Student: The target is a thyroglobulin type-1 domain-containing protein from Oikopleura dioica, or possibly one domain of it. Its site spans helices, strands and loops.

Target sequence: MKVFPLFSITEDRSCSFQLDKYNLGLSAAKFAPLCQISDAALWEEKQCGDMMCTCVDTITGLPSDPPRYGRVADKEKLKCSGTPCLDELAKNSKLAAEWIDEGIVDLPFIPICTTTGYYHAVQSEPNLGLFCTGPNGEYQRPIVEDVANSVTFCQNYYVSQQWRQLVQ

Starting minibinder: MDERLKKLLSKSSRLPILFELVERKKKKEKGIDPEEKKKELIDALIEVFNKYKNQSEEVIELALHIIIQEHIINLAKIR

The predicted pose of the binder on its target:
């Protein structure tokens, strides 16, 4: 017996189709889809508006889950794959060991990473205290809340600001 | 030690770094007892866990990492 989903809603999510919709004024998106030069059916992995870029699935154009964003000025820093926090952690723990061997009384930044290898929304650094970061480690704002409230504070800040404008 | 705490510490990104740095600092400074430093950290982690144990796992992990960070910083300042 074959079982098919009853709720398979299929709109063509190819970038070229969505760009045509946009150019005809039939899209809710505020910005034109950016399609790959080599295959216009595929989305560029970084979709950008005036101020923010977000990582998207190159086949569907839908935002990544969890969301990954950065400011347009930081587009080259935005990583849409890999484990950027774990990479920095590995680099900076090696540097910390070298500084101890050399007798340096200081430390590099040691980030807090999620299990997927991205930055935790809240970071701690001696000179900055607690602060909110983006998924790629971008400093966002200081936190004056206690630890228990800081995670929700930083998560609500991101949700309220960013990604809904780029791809609808 | 609480089994939840053990599981959280086994996943910590900063704890292995601190233990390695303690051993390296021992080689540079005669006055450092690595077992004493590790015990001080474990006692602090237990205290912080008990304070936040009714919070979300994300909050507990953040609080544990903050304490580990403080111990790394203090270790680096020892001459």
């Amino acid at each position: 017996m074959k079982v098919f989903p009853l709720f398979s809603i299929t709109e063509d999510r190819s970038c070229s189709f969505q760009l045509d919709k946009y150019n005809l004024g039939l899209s809710a998106a505020k910005f034109a889809p950016l399609c790959q030069i080599s295959d216009a059916a595929l989305w560029e992995e970084k979709q950008c508006g005036d101020m923010m870029c977000t990582c998207v699935d190159t086949i569907t154009g839908l935002p990544s889950d969890p969301p990954r964003y950065g400011r347009v000025a930081d587009k080259e820093k935005l990583k849409c794959s890999g484990t950027p926090c774990l990479d920095e952690l590995a680099k900076n723990s090696k540097l910390a060991a070298e500084w101890i061997d050399e007798g340096i009384v200081d430390l590099p930044f040691i980030p807090i990473c999620t299990t997927t290898g991205y930055y935790h929304a809240v970071q701690s650094e001696p000179n900055l205290g607690l602060f909110c970061t983006g998924p790629n480690g971008e400093y966002q704002r200081p936190i004056v809340e206690d630890v228990a409230n800081s995670v929700t504070f930083c998560q609500n800040y991101y949700v309220s600001q960013q990604w809904r404008q780029l791809v609808q | 030690m609480d089994e939840r705490l053990k599981k959280l510490l086994s996943k910590s990104s900063r704890l292995p770094i601190l233990f390695e740095l303690v051993e390296r600092k021992k080689k540079k400074e005669k006055g450092i007892d690595p077992e004493e430093k590790k015990k001080e950290l474990i006692d602090a982690l237990i205290e912080v866990f008990n304070k936040y144990k009714n919070q979300s796992e994300e909050v507990i992990e953040l609080a544990l990492h903050i304490i580990i960070q403080e111990h790394i910083i203090n270790l680096a300042k020892i001459r």

Tutor: Every structure and outcome here is a computed assessment of the interface, not a measurement. Each variant is built on the best design so far, the template, and compared with it. The binder has 79 residues, and every residue we name with a higher number is the target's.

Student: In the binder, Arg24 touches the target's Ala97 and forms a salt bridge with Asp101. Ala63 grazes Val147, Ala76 meets Leu107, and Lys77 meets Val105. Do Arg24Lys, Ala63Gly, Ala76Asp and Lys77Glu impair binding?

Tutor: Yes, predicted binding is severely impaired. No reliable pose emerges, so contacts cannot explain it. Glycine may destabilize the helix, and the new acids may suit that largely hydrophobic target loop poorly.

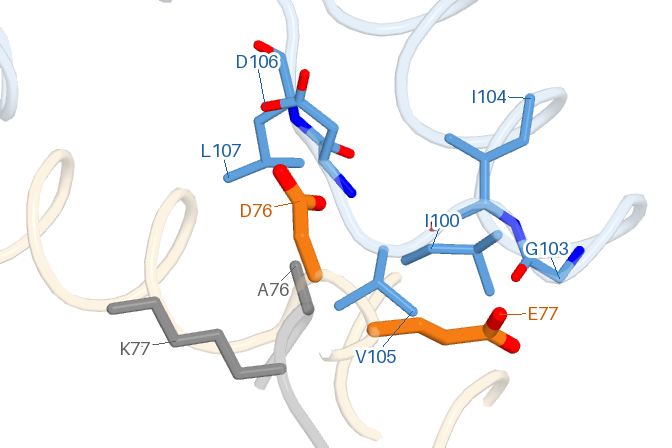
Ala76Asp and Lys77Glu near Val105 and Leu107, with the variant laid onto the template's pose, old side chains gray, new ones orange and target residues blue. Each close-up shows one of several predicted models, with close polar atoms joined by dashes; only those that persist from model to model count as bonds in the text.

Student: Ile66 rests on the target's Leu130. Does the binder do better with Ile66Ala, plus Arg24Asn at the salt bridge?

Tutor: No, it is predicted to bind worse. Asn24 only brushes Ala97, and Ala66 has no stable partner. Losing either the charge pair or the hydrophobic contact could be responsible.

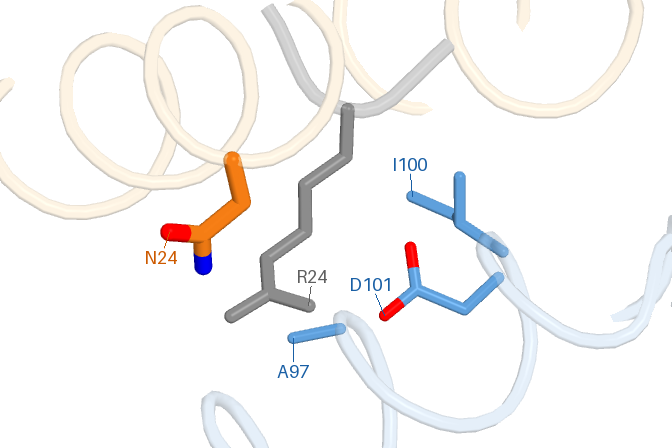
Arg24Asn beside the target's Ala97, Ile100 and Asp101.

Student: Tyr52 lies against Val147, and Val59 against Val147, Ala148 and Val151. Would Tyr52Val and Val59Tyr tighten or loosen the grip?

Tutor: Loosen it, in the prediction. Val52 loses contact, Tyr59 only skims Val151, and the binder's Leu62 leaves Val147. Swapping the large and small side chains probably spoils the fit around this target helix.

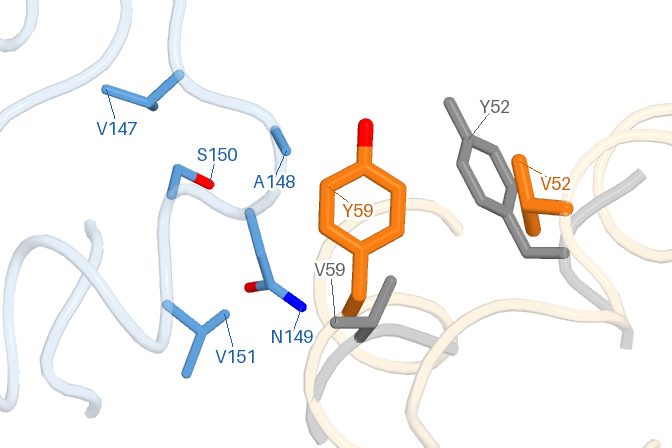
Val59Tyr and Tyr52Val by the target's Val147, Ala148 and Val151.

Student: Arg14, on helix 2, touches Ile110 and Ile112 and hydrogen-bonds to the Ile110 backbone. Ala76, on helix 4, meets Leu107. Do Arg14Ser and Ala76Leu impair binding?

Tutor: No, they greatly improve predicted binding, and this becomes the template. Leu76 reaches Val105. Ser14 hardly meets Ile110, but Ile17 now does, and Ser13 gains Leu89 and a hydrogen bond to the Pro111 backbone, while some other helix 2 contacts lapse. Leucine may cover the hydrophobic loop better, and serine may let its neighbours settle, but their contributions cannot be separated.

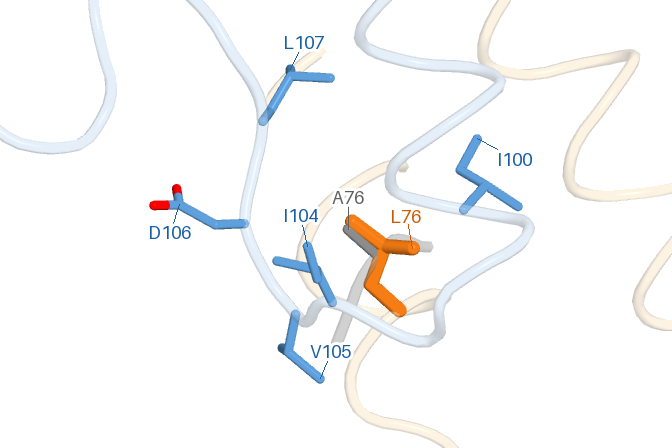
Ala76Leu among the target's Ile100, Val105 and Leu107.

Student: Val59 still sits on Val147, Ala148 and Val151, and Glu61 leans on Ile112. Is binding better with Val59Ala and Glu61Asp?

Tutor: No, worse, as modelled. Ala59 scarcely reaches the two valines, and Asp61 touches His120 instead of Ile112. Both shorter side chains probably leave hydrophobic surface uncovered.

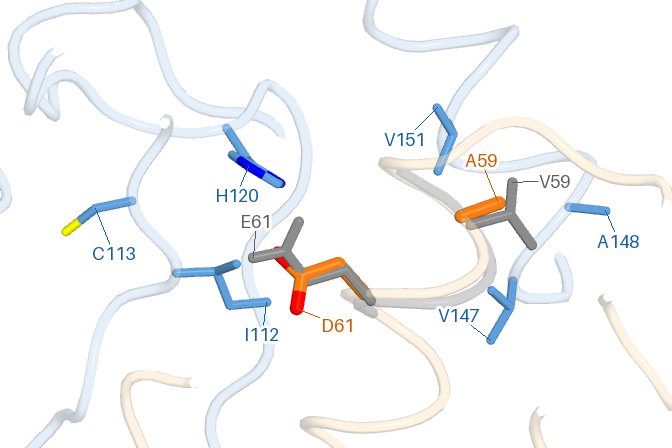
Val59Ala and Glu61Asp with the target's Ile112, His120, Val147 and Val151.

Student: Ile17 contacts Ala96 and Ile110. Gln69 touches Pro126 and hydrogen-bonds to the backbone and side chain of Ser124. Would Ile17Val and Gln69Arg tighten or loosen the grip?

Tutor: Tighten it, by prediction, so both join the template. Val17 shifts to Leu89 and Ser93, while Arg69 keeps glutamine's contacts and also packs against Ser124. Ser14 now hydrogen-bonds to the backbone of Pro111 and Cys113, though Ser13 gives up its bond. Helix 2 may be better seated, or arginine's length may help.

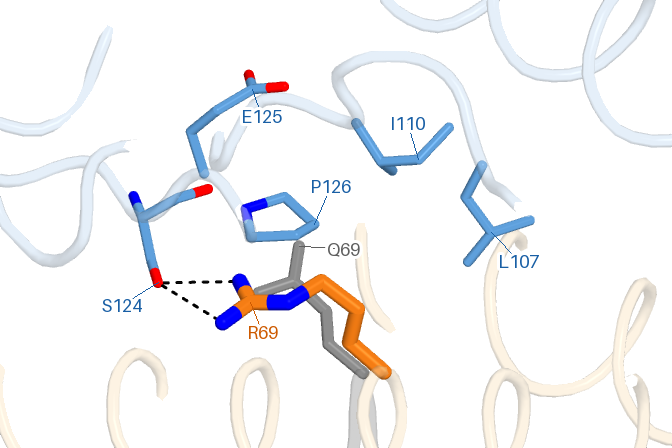
Gln69Arg beside the target's Ser124, Glu125 and Pro126.

Student: Arg24 pairs with Asp101 and touches Ala97 and Ile100, and Lys25 also meets Ile100. Glu61 touches Ile112 and hydrogen-bonds to His120, while Ile73 lies on Asp106 and Leu107. Do Arg24Leu, Lys25Asp, Glu61Ala and Ile73Phe impair binding?

Tutor: Yes, computed binding is impaired. Leu24 and Asp25 keep their packing and Phe73 finds Val105 and Asp106, but the salt bridge and the His120 bond disappear. Those polar losses are plausible causes, as is an acid placed near Asp101.

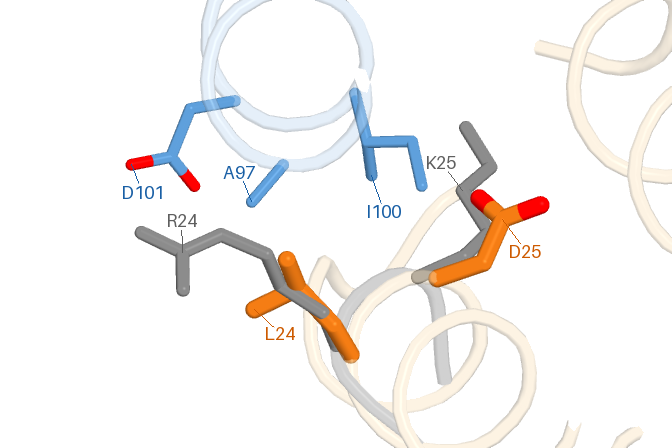
Arg24Leu and Lys25Asp facing the target's Ala97, Ile100 and Asp101.

Student: Leu18 touches Ile110, and Leu21 spans Ala96, Ala97 and Ile100. Does the binder do better with Leu18Val and Leu21Ile?

Tutor: No, the prediction is far worse. Val18 loses contact, Ile21 keeps only Ile100, and Ser14's backbone bonds vanish. These mutations look conservative, but side chains that branch close to the backbone differ in reach and favor helices less, which may unseat helix 2.

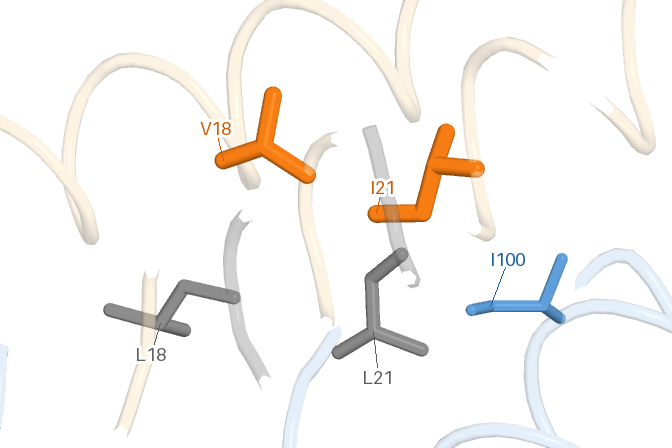
Leu21Ile and Leu18Val with the target's Ile100, the old binder laid onto the new pose.

Student: On helix 4, Glu61 holds Ile112 and His120, Ile66 meets Ser124, Arg69 holds Ser124 and Pro126, and Ile73 meets Asp106 and Leu107. Would Glu61Asp, Ile66Val, Arg69Lys and Ile73Val tighten or loosen the grip?

Tutor: They are expected to loosen it. Asp61 disengages, Val66 makes only glancing contact, and Val73 moves to Pro126. Lys69 gains a salt bridge with Glu125 and a bond to the Ile110 backbone, but loses the bond to Ser124's side chain. Shortening all four apparently costs more than the new bonds repay.

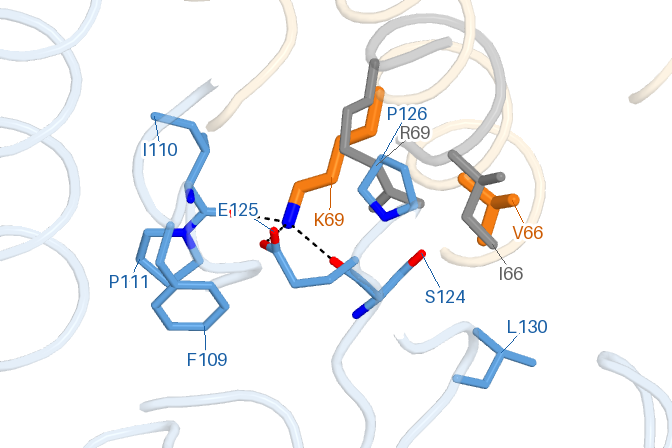
Arg69Lys and Ile66Val near the target's Ile110, Ser124, Glu125 and Leu130.

Student: Lys28 hydrogen-bonds to the Asp101 backbone, Tyr52 covers Val147 and Ala148, and Glu61 is as before. His65 touches Ile110 and Ile112 and bonds to the Ile110 backbone. Do Lys28Tyr, Tyr52Trp, Glu61Ile and His65Trp impair binding?

Tutor: Yes, heavily, according to the prediction. Tyr28 bonds to Asp101 and both tryptophans keep the old packing partners, but positions 61 and 65 lose their hydrogen bonds. The missing His120 bond or the bulkier rings may be at fault.

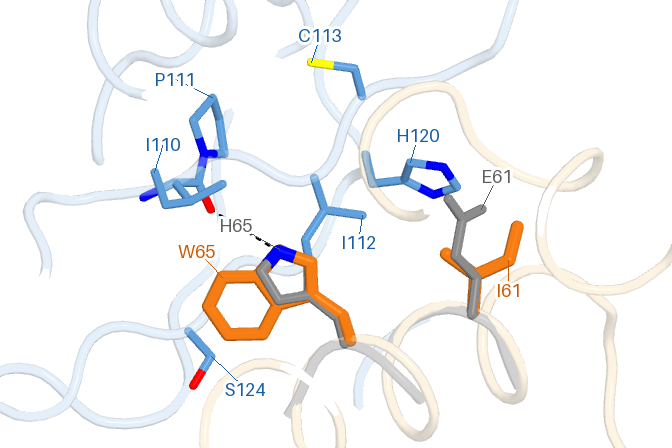
His65Trp and Glu61Ile against the target's Ile110, Ile112 and His120.

Student: Lys25 touches Ile100, and Leu62 sits among Ile112, Val122, Leu130 and Val147. Is binding better with Lys25Glu and Leu62Gln?

Tutor: No, predicted binding is far worse, with no dependable pose to inspect. A polar amide in that hydrophobic pocket is probably costly, and Glu25 may be repelled by Asp101.

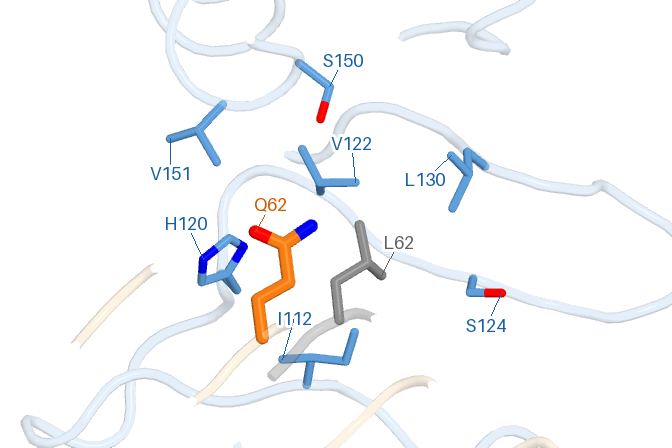
Leu62Gln amid the target's Ile112, Val122 and Leu130.

Student: With Leu62 in that pocket and Val59 on Val147, Ala148 and Val151, would Val59Ala and Leu62Phe tighten or loosen the grip?

Tutor: Loosen it greatly, as modelled. Phe62 keeps leucine's partners and adds Gln123 and Ser124, while Ala59 again falls short. The earlier variant with Val59Ala suffers less, hinting that the ring crowds the pocket, though the template and companion mutation differ.

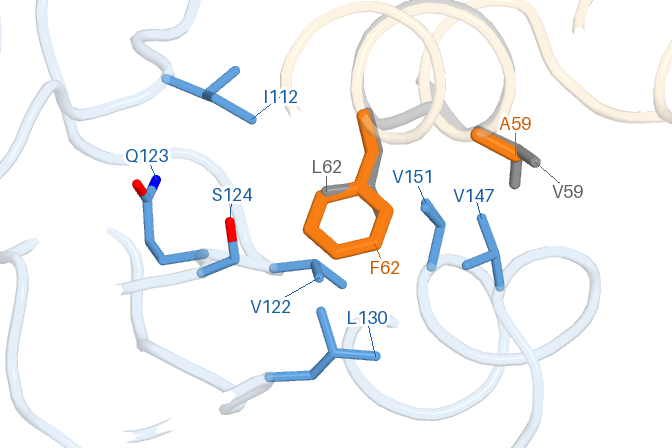
Leu62Phe and Val59Ala with the target's Ile112, Val122, Leu130 and Val147.

Student: Ser13 grazes Leu86 and Leu89, Val17 meets Leu89 and Ser93, Lys28 holds Asp101, and Leu76 covers Val105 through Leu107. Do Ser13Thr, Val17Asp, Lys28Tyr and Leu76Val impair binding?

Tutor: Yes, predicted binding weakens. Thr13 touches Leu86 and Cys113, Asp17 hydrogen-bonds to Ser93 and Tyr28 to Asp101, but Val76 loses the loop. That loss, or the cost of stripping water from a charge beside Leu89, may outweigh the gains.

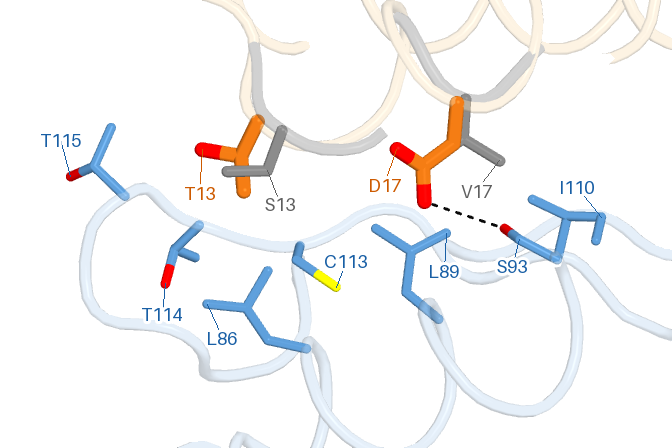
Val17Asp and Ser13Thr near the target's Leu86, Leu89, Ser93 and Cys113.

Student: Take just Lys28, on Asp101, and Leu76, on that loop. Does the binder do better with Lys28Arg and Leu76Gln?

Tutor: No, the prediction is about the same, and the template stays. Arg28 bonds to the backbone of Ile100 and Asp101, while Gln76 merely brushes Val105. A gain may offset a loss, or both positions may tolerate these residues.

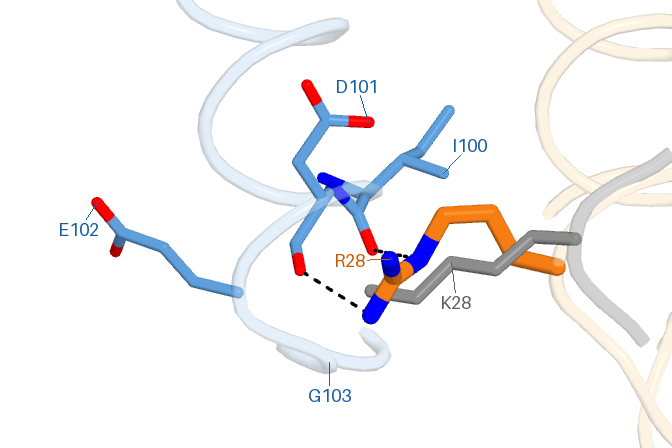
Lys28Arg beside the target's Ile100 and Asp101.

Student: Leu21 lies on Ala96, Ala97 and Ile100, and His65 on Ile110 and Ile112, with its backbone bond. The loop residues Gly31 and Arg79 have no lasting contacts. Would Leu21Phe, Gly31Lys, His65Phe and Arg79Gln tighten or loosen the grip?

Tutor: Tighten it, by prediction, and all four enter the template. Phe21 reaches Ser93, Ala96, Ile100 and Ile110, and Phe65 keeps both isoleucines without the hydrogen bond. Lys31 stays free, Gln79 skims Gly103 and Val105, and Ser13 gains a bond to the Thr114 backbone. The rings plausibly suit this hydrophobic surface, though no mutation is tested alone.

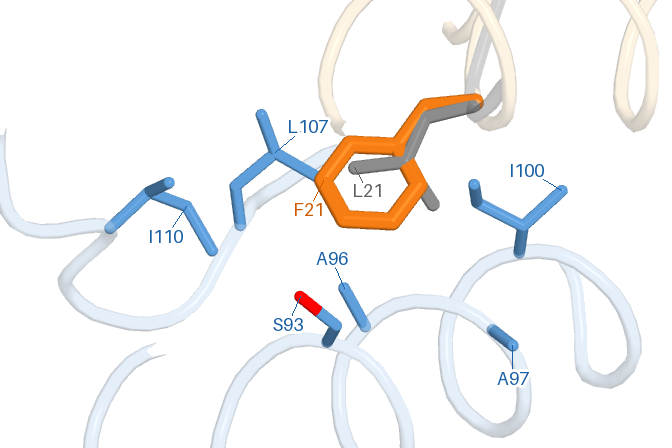
Leu21Phe among the target's Ser93, Ala96, Ile100 and Ile110.

Student: Tyr52 now rests on Val147, and Gln79 has those faint contacts. Do Tyr52Trp and Gln79Leu impair binding?

Tutor: Yes, computed binding falls sharply. Trp52 touches Val147 and Ala148, Leu79 has no steady partner, Lys28 leaves Ile100, and Glu61 loses its His120 bond. The contacts hardly explain so large a drop, but both variants carrying Trp52 fare very poorly, making it suspect.

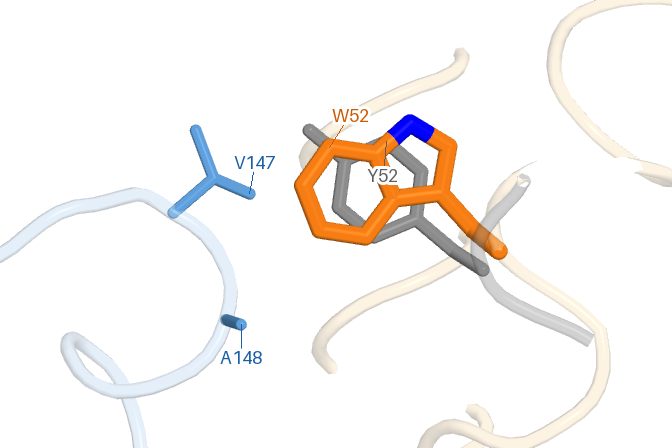
Tyr52Trp beside the target's Val147 and Ala148.

Student: Which design comes out best?

Tutor: The template with Arg14Ser, Ile17Val, Leu21Phe, Gly31Lys, His65Phe, Gln69Arg, Ala76Leu and Arg79Gln, which is predicted to bind far better than the start.

Its sequence: MDERLKKLLSKSSSLPVLFEFVERKKKKEKKIDPEEKKKELIDALIEVFNKYKNQSEEVIELALFIIIREHIINLLKIQ

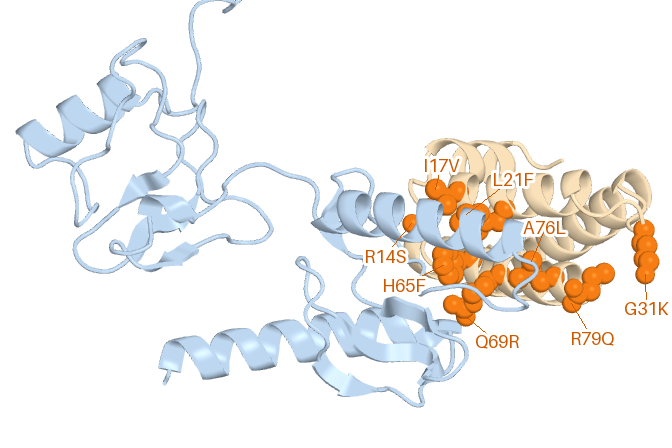
The whole final complex, with the target pale blue, the binder pale orange and side chains that differ from the start as orange spheres.

Student: What does this target want from a binder?

Tutor: The predictions favor closely fitted hydrophobic side chains along helices 2 and 4: valine at 17 against Leu89, phenylalanines at 21 and 65 around Ile110, valine at 59 on Val147 and Val151, and leucine at 62 by Val122. Leucine at 76 covers the loop from Val105 to Leu107, though glutamine is tolerated alongside Arg28. Tyrosine at 52, on helix 3, adds to the cover on Val147.

Around these, they favor polar residues with suitable reach: serines at 13 and 14 for the target's backbone, arginine at 24 for Asp101, glutamate at 61 for His120, and arginine at 69 for Ser124.

Since the mutations come in groups, the warnings are inferences. The predictions discourage acids at 17, 25, 76 and 77, shorter side chains at 24, 61 and 66, valine at 18 with isoleucine at 21, resizing 52 or 59, and a polar or bulkier residue at 62.